# Side-chain replacements in a nanobody against a paired amphipathic helix protein

Target, paired amphipathic helix protein from Medicago truncatula: MKPQKMKRIYANRPVVDYEYVARYVMKVKTRFQHAGHVYSSFLDILQMYRQKEKNLDEVIREVAILFQGHDDLIHEFANFLPLRG

Starting nanobody, numbered sequentially along the chain: QVQLVESGGGSVQAGGSLRLSCAASGSISSIKIFGWFRQAPGKEREGVAALGVRSGRTYYANSVKGRFTVSLDNAKNTVYLQMNSLKPEDTALYYCAAGEDSSILLPYLGLLDYWGQGTQVTVSA

This is the structural model for those sequences.
């Protein structure tokens, strides 16, 4: 998923509640249950974003690379990103 | 920096109620979301509820929906967790936390900037 495509998906995002987040996180864990470094890398990216060591563009790019081949996970991740403006 | 101080914990019989308070002080204008978490002995810390400061939007774990209510008093910079119909499985150390990003993914994962020291809630059968 390229950054421009993620921005477009972002504009059509569904209502996000705790149950939506919980299902997304479980889906990521399950998808990569035999490649556990992927989930831990996902958490590391988010931790660096929280610590302001990565900006939003870096996070988008790195998550898209990390989840390459898993377009559903990339598309759903966009639903958690801040809207512009 | 931001300081969070929880209060209102205690012991109560099953079916009872408690209200937890979390007083925020310091550079609080940067806070965009508050979260409540709990950790029972031998278990991982889990998210209980969250509240977006600007939106007023609230989020709840399924295990507490309909029983717990999170709210914010902007005049007092205090977040509350009203806990009704308490059960023994609600026994835990409850933490208040706050973040400078409004994304609900970060609070769910416990990736928040500021944490209180916790207040104990014990629910006896």
């Amino acid at each position: 998923m390229k950054p421009q495509k993620m921005k477009r998906i972002y504009a059509n995002r569904p209502v996000v509640d705790y149950e939506y987040v919980a299902r997304y996180v479980m889906k990521v864990k399950t998808r990569f249950q035999h490649a556990g470094h992927v989930y831990s890398s996902f958490l590391d990216i988010l931790q660096m974003y929280r610590q302001k060591e990565k900006n939003l563009d870096e996070v988008i790019r790195e998550v898209a690379i990390l989840f390459q081949g898993h377009d559903d996970l990339i598309h759903e991740f966009a639903n958690f990103l801040p809207l512009r403006g | 920096q931001v300081q969070l101080v929880e209060s209102g914990g205690g012991s109560v019989q099953a079916g009872g109620s408690l209200r937890l308070s979390c007083a925020a002080s310091g550079s609080i204008s940067s806070i965009k979301i508050f979260g409540w978490f709990r950790q029972a002995p031998g278990k991982e810390r889990e998210g209980v509820a969250a509240l977006g400061v600007r939106s007023g939007r609230t989020y709840y774990a399924n295990s507490v929906k309909g029983r717990f209510t999170v709210s914010l008093d902007n005049a007092k910079n205090t977040v509350y967790l009203q806990m009704n119909s308490l059960k023994p499985e609600d026994t835990a150390l409850y933490y208040c936390a706050a973040g400078e990003d409004s994304s609900i993914l970060l609070p769910y994962l416990g990736l928040l900037d500021y944490w209180g020291q916790g207040t104990q809630v014990t629910v006896s059968a």

All structures and binding changes are computed from predicted interfaces rather than measured.

## I28T

Binder I28, in CDR1, has no steady contact with the target. The I28T mutant is predicted to bind about as well as its parent, the starting design, which is retained. Threonine also stays clear of the target, probably explaining the tolerance, although binder Y59 loses contact with target D17.

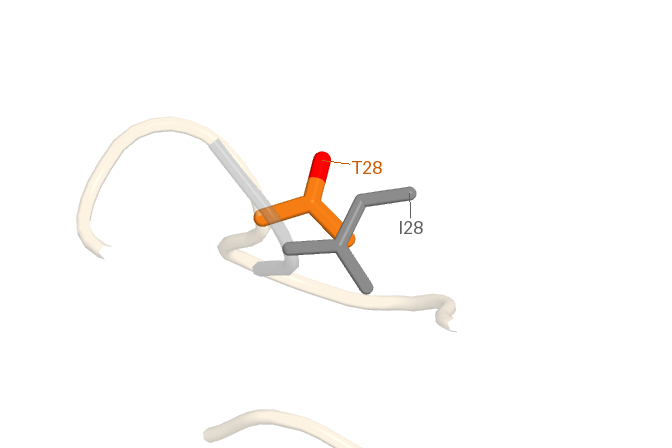
I28T, with no target residue near enough to draw; close-ups show old side chains in gray, new ones in orange and target residues in blue. The close-ups each come from a single predicted structure, whose polar contacts are dashed; the text goes by what most predictions agree on, which may be fewer bonds.

## R57N and L105Y

Binder R57 (CDR2) hydrogen-bonds to the backbone of target V16, while L105 (CDR3) rests against target L46, F77 and F80. On this prediction, R57N with L105Y would make binding much weaker. The mutant cannot be placed reliably. Asparagine may be too short for the bond, or tyrosine too bulky and polar for the hydrophobic patch.

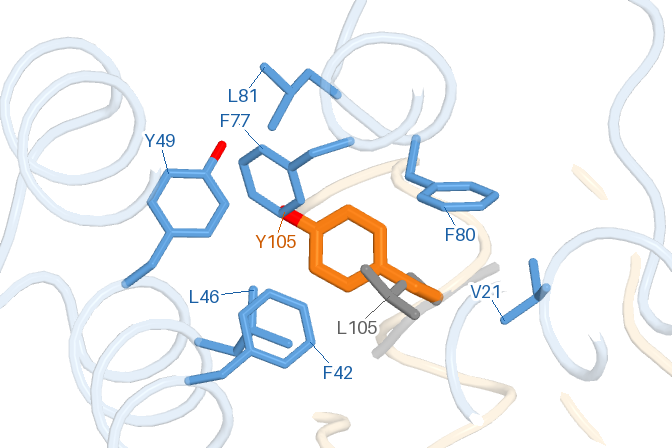
L105Y among target V21, L46, F77 and F80.

## Y108T

Binder Y108, in CDR3, lies across target Y18, V21, A22 and V25. With Y108T, the binder appears in the model to hold the target less tightly. Its position becomes uncertain, plausibly because threonine covers much less of this helical surface than an aromatic ring does.

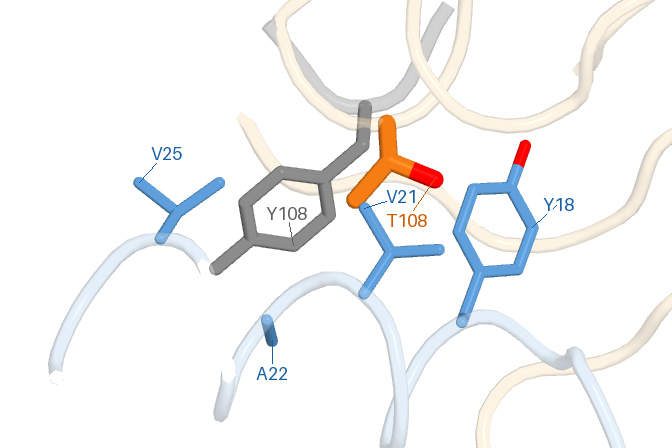
Y108T beside target Y18, V21, A22 and V25.

## E100R

Binder E100, in CDR3, forms a salt bridge with target K52. The expectation is that E100R strengthens binding, and this mutant becomes the parent. Arginine lies against target K52 and hydrogen-bonds to the backbone of target R50, despite the nearby like charge. Trading a salt bridge for possible repulsion is not obviously favorable, so the contacts leave the gain largely unexplained.

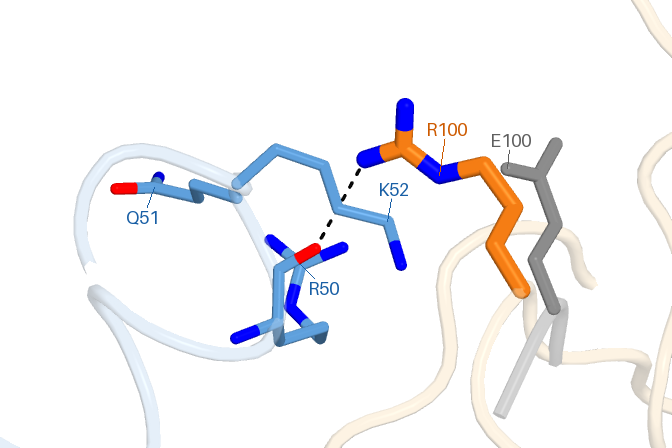
E100R near target R50, Q51 and K52.

## R57F and L109T

Binder R57 bonds to the target V16 backbone, and L109 (CDR3) contacts target V25 and L43. Scored against the parent, the R57F/L109T mutant has far worse predicted binding. No dependable arrangement emerges. Phenylalanine's side chain cannot donate a hydrogen bond and threonine offers less hydrophobic surface, so either could be responsible.

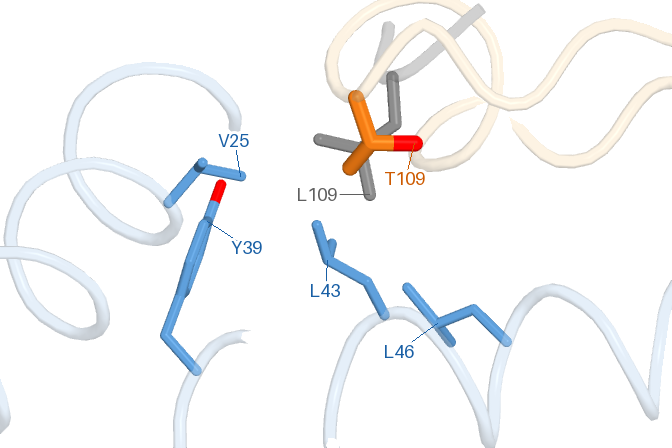
L109T among target V25, Y39, L43 and L46.

## R54G and R100L

Binder R54 (CDR2) has no stable target contact, whereas R100 engages target R50 and K52. The R54G/R100L mutant is predicted to bind more weakly than the parent. Leucine loses the backbone bond and only grazes target K52. Glycine makes no contact but might loosen CDR2, so the cost cannot be assigned to position 100 alone.

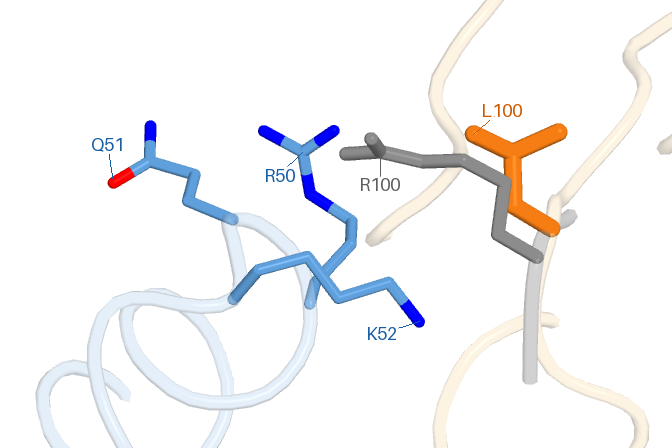
R100L near target R50, Q51 and K52.

## S103F and L105T

Binder S103 (CDR3) hydrogen-bonds to the backbone of target F80, and L105 meets target L46, F77 and F80. By the calculation, S103F with L105T would greatly weaken binding. Phenylalanine spreads over target L46, Y49, F77, F80, L81 and P82, while threonine keeps only F80. Binder D101 gains a salt bridge to target K52. The added contacts apparently cannot offset losing the hydrogen bond, the leucine's fit, or both.

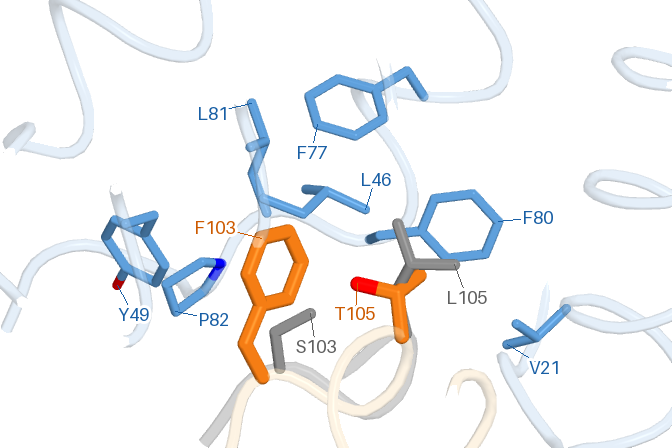
S103F and L105T with target L46, Y49, F77, F80 and their neighbors.

## S102W and D113W

In CDR3, binder S102 has no persistent target contact, while D113 lies against target R50 and forms a salt bridge with it. With S102W and D113W, the modelled binder appears to bind far less tightly. Its placement is unresolved. The salt bridge is no longer possible, and either tryptophan could crowd the loop.

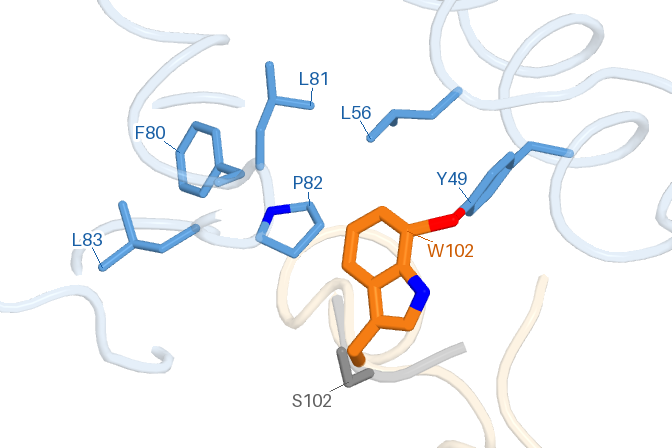
S102W near target Y49, F80, L81 and P82.

## R57Y and S103G

Binder R57 and S103 hydrogen-bond to the target backbone at V16 and F80, respectively. R57Y with S103G is expected to weaken binding sharply. The model finds no trustworthy complex. Both bonds may be lost, and glycine could also make CDR3 more flexible.

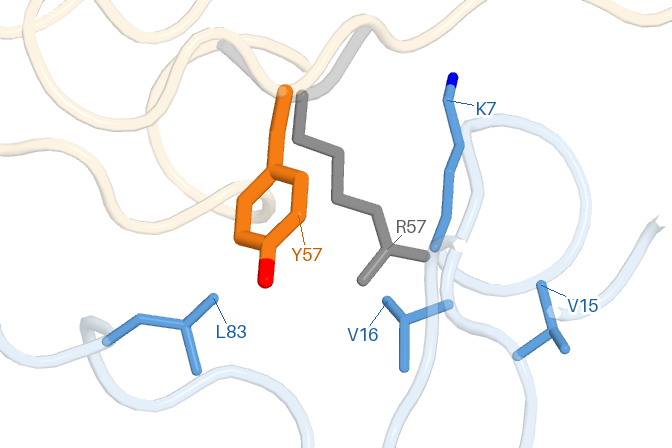
R57Y near target K7, V15, V16 and L83.

## S103N and L112M

Binder S103 bonds to the target F80 backbone, and L112 (CDR3) only brushes target R50. Against the parent, the S103N/L112M mutant is judged better in predicted binding, and both replacements are carried forward. Asparagine preserves the bond and also leans on target F80, while methionine remains peripheral. Binder I104 gains contact with target F80, although L105 and L106 lose target L46. A closer fit around F80 may help, but neither replacement is tested alone.

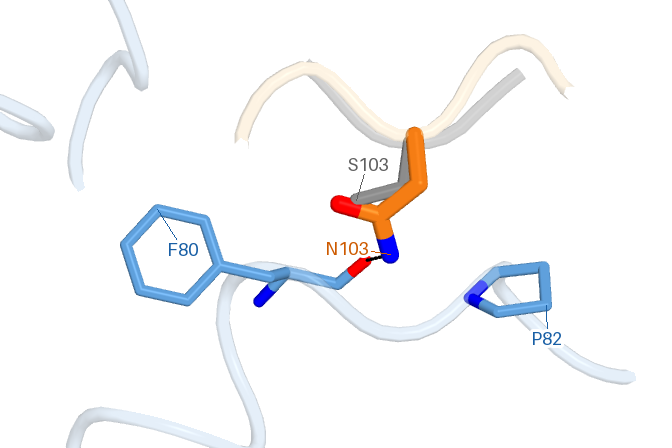
S103N beside target F80 and P82.

## L105S and L109W

Binder L105 now contacts target F77 and F80, and L109 contacts target V25 and L43. The L105S/L109W mutant is computed to bind far more weakly than the parent. It has no well-defined position on the target. Serine may leave a hydrophobic space empty, while tryptophan may overfill another.

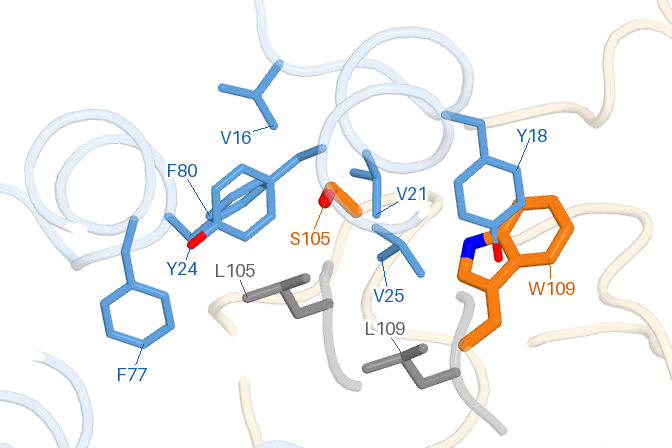
L105S and L109W, overlaid on the parent's pose, near target V21, V25, F77 and F80.

## R100T and Y108K

Binder R100 engages target R50 and K52, and Y108 covers target Y18, V21, A22 and V25. On this prediction, R100T with Y108K would make binding much weaker. The complex cannot be modelled with confidence. Lysine puts a charge on a largely nonpolar surface, a plausible cause, though R100T may contribute.

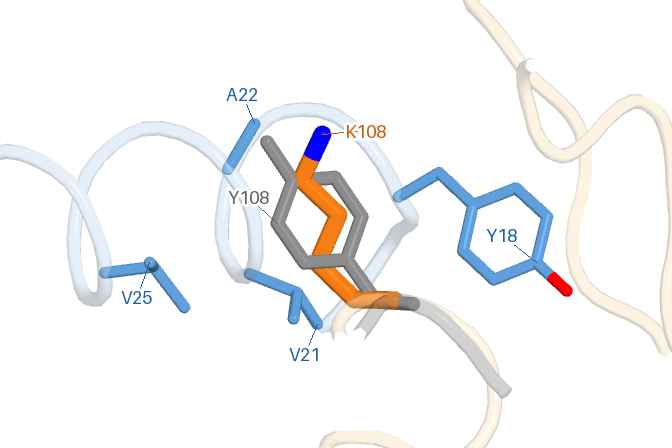
Y108K beside target Y18, V21, A22 and V25.

## D101Y and D113L

Binder D101 (CDR3) touches and hydrogen-bonds to target Y49, while D113 pairs with target R50. With D101Y and D113L, the binder is predicted to hold the target far less tightly. No reliable binding mode is found. Removing both carboxylates probably costs polar interactions along this edge of the site.

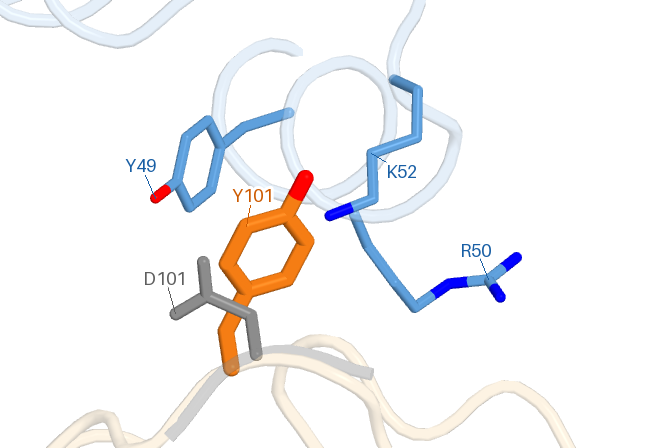
D101Y, overlaid on the parent's pose, near target Y49, R50 and K52.

## R100Y

Binder R100 bonds to the target R50 backbone and rests on target K52. The expectation is that R100Y leaves binding about unchanged, so the parent stays. Tyrosine makes no steady contact, while binder I104 gains target V16 and D17. Arginine's own contacts thus seem dispensable, and its earlier benefit may have come partly from removing glutamate.

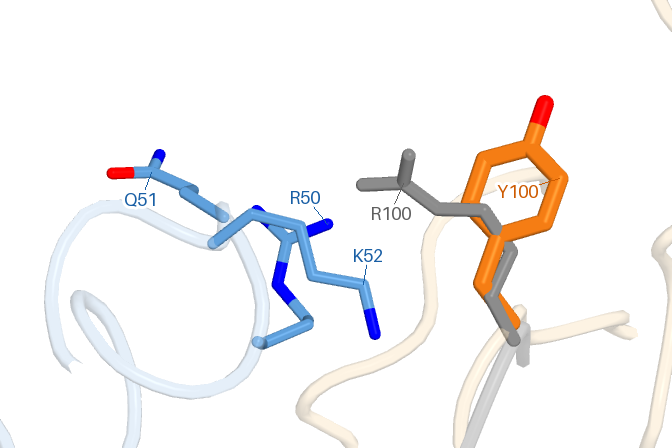
R100Y near target R50, Q51 and K52.

## S102P and P107A

Binder S102 has no lasting target contact, and P107 (CDR3) only skims target Y18. Compared with the parent, the S102P/P107A mutant has better predicted binding and becomes the new parent. Neither new residue adds a contact. Binder L105 and L106 regain target L46, while R100 loses target K52 and I104 loses target F80. Relocating the proline may reshape the loop so that its leucines seat better.

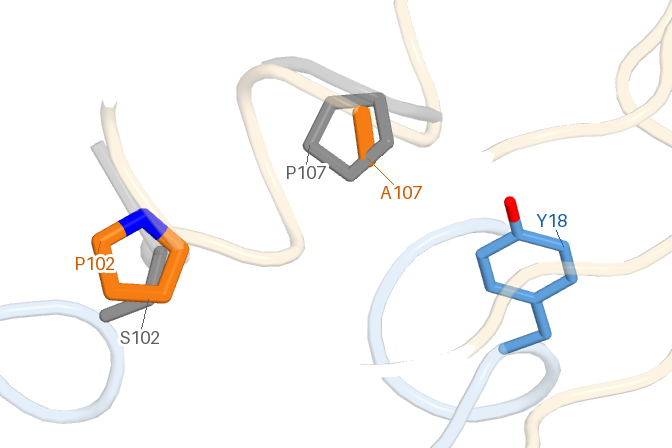
S102P and P107A, with target Y18.

## L106Y and L111Q

In CDR3, binder L106 contacts target L46, Y49 and R50, and L111 contacts target L46. The L106Y/L111Q mutant is predicted to bind far more weakly than the parent. Tyrosine lies against target L46 and R50 and hydrogen-bonds to their backbones, and the backbone of Q111 bonds to target R50. However, binder D101 loses target Y49 and I104 loses target V21. The new polar bonds seem a poor exchange for the original fit.

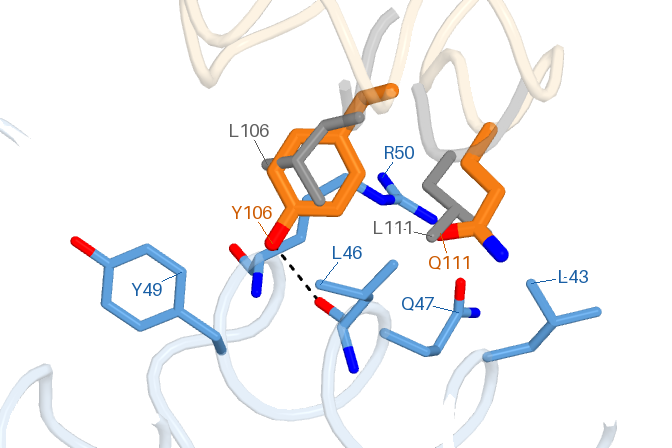
L106Y and L111Q among target L43, L46, Y49 and R50.

## L111H and D113E

Binder L111 rests on target L46, and D113 forms its salt bridge with target R50. By the calculation, L111H with D113E would make binding weaker. Glutamate keeps the bridge, and binder R100 is no longer near the charge of target R50. Histidine only grazes target L43, L46, Q47 and R50, making lost hydrophobic packing the likelier, though unisolated, cause.

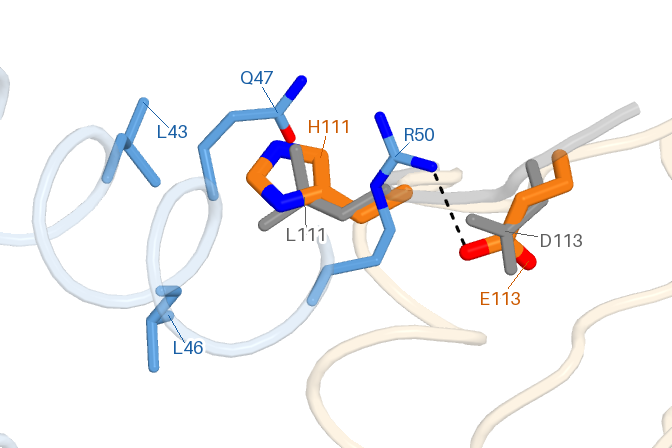
L111H and D113E near target L43, L46, Q47 and R50.

## Y108L

Binder Y108 spans target Y18, V21, A22 and V25. With Y108L, the modelled binder appears to bind less tightly, and the parent is kept. Leucine retains target Y18, V21 and A22 but misses V25, while binder L105 gains target V21. Together with Y108T, this suggests that the position needs the ring's reach as well as hydrophobicity.

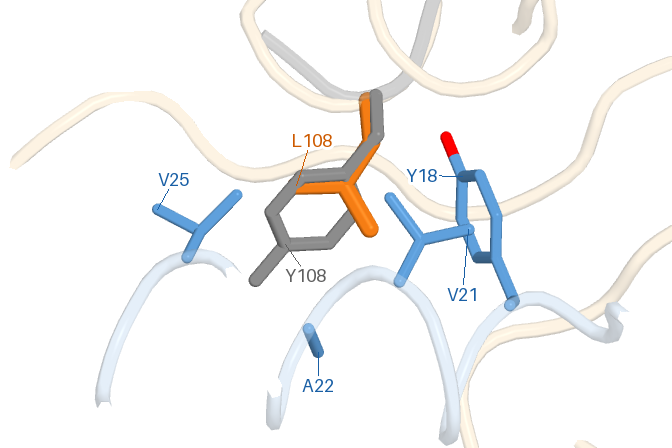
Y108L beside target Y18, V21, A22 and V25.

## Final design and target preferences

The best design carries E100R, S102P, S103N, P107A and L112M, all in CDR3. Its interface is modelled with confidence, and its predicted binding is far better than that of the starting design.

Final sequence: QVQLVESGGGSVQAGGSLRLSCAASGSISSIKIFGWFRQAPGKEREGVAALGVRSGRTYYANSVKGRFTVSLDNAKNTVYLQMNSLKPEDTALYYCAAGRDPNILLAYLGLMDYWGQGTQVTVSA

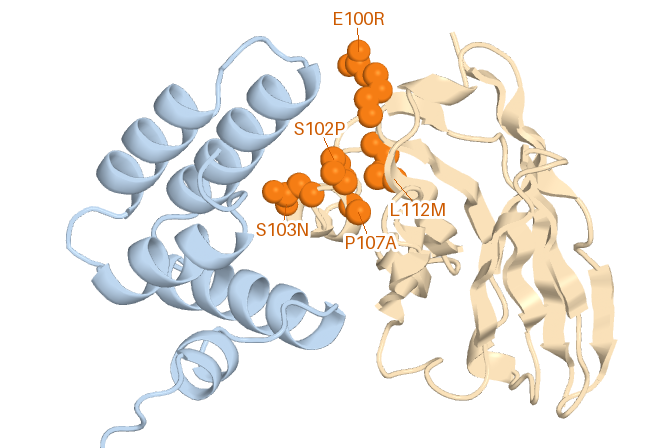
The final complex, with the target in pale blue, the binder in pale orange and side chains that differ from the start as orange spheres.

The predictions favor a hydrophobic CDR3 laid against the target's helices. Binder Y108 has the most direct support, covering target Y18, V21, A22 and V25 alongside binder I104. Leucines appear to suit binder positions 105 (target L46, F77 and F80), 106 (target L46, Y49 and R50), 109 (target V25 and L43) and 111 (target L46), although their replacements all come in pairs.

Around this core, the predictions favor keeping polar partners: binder R57 for the target V16 backbone, D101 for target Y49, a small hydrogen-bond donor at 103 for the target F80 backbone, and an acid at 113 for target R50. This evidence also rests on paired replacements. Binder position 100 accepts arginine or tyrosine, and proline at 102 with alanine at 107 seems to help indirectly. The changes to avoid are shrinking Y108, putting polar or oversized side chains in place of the core leucines, and giving up these polar partners for extra bulk.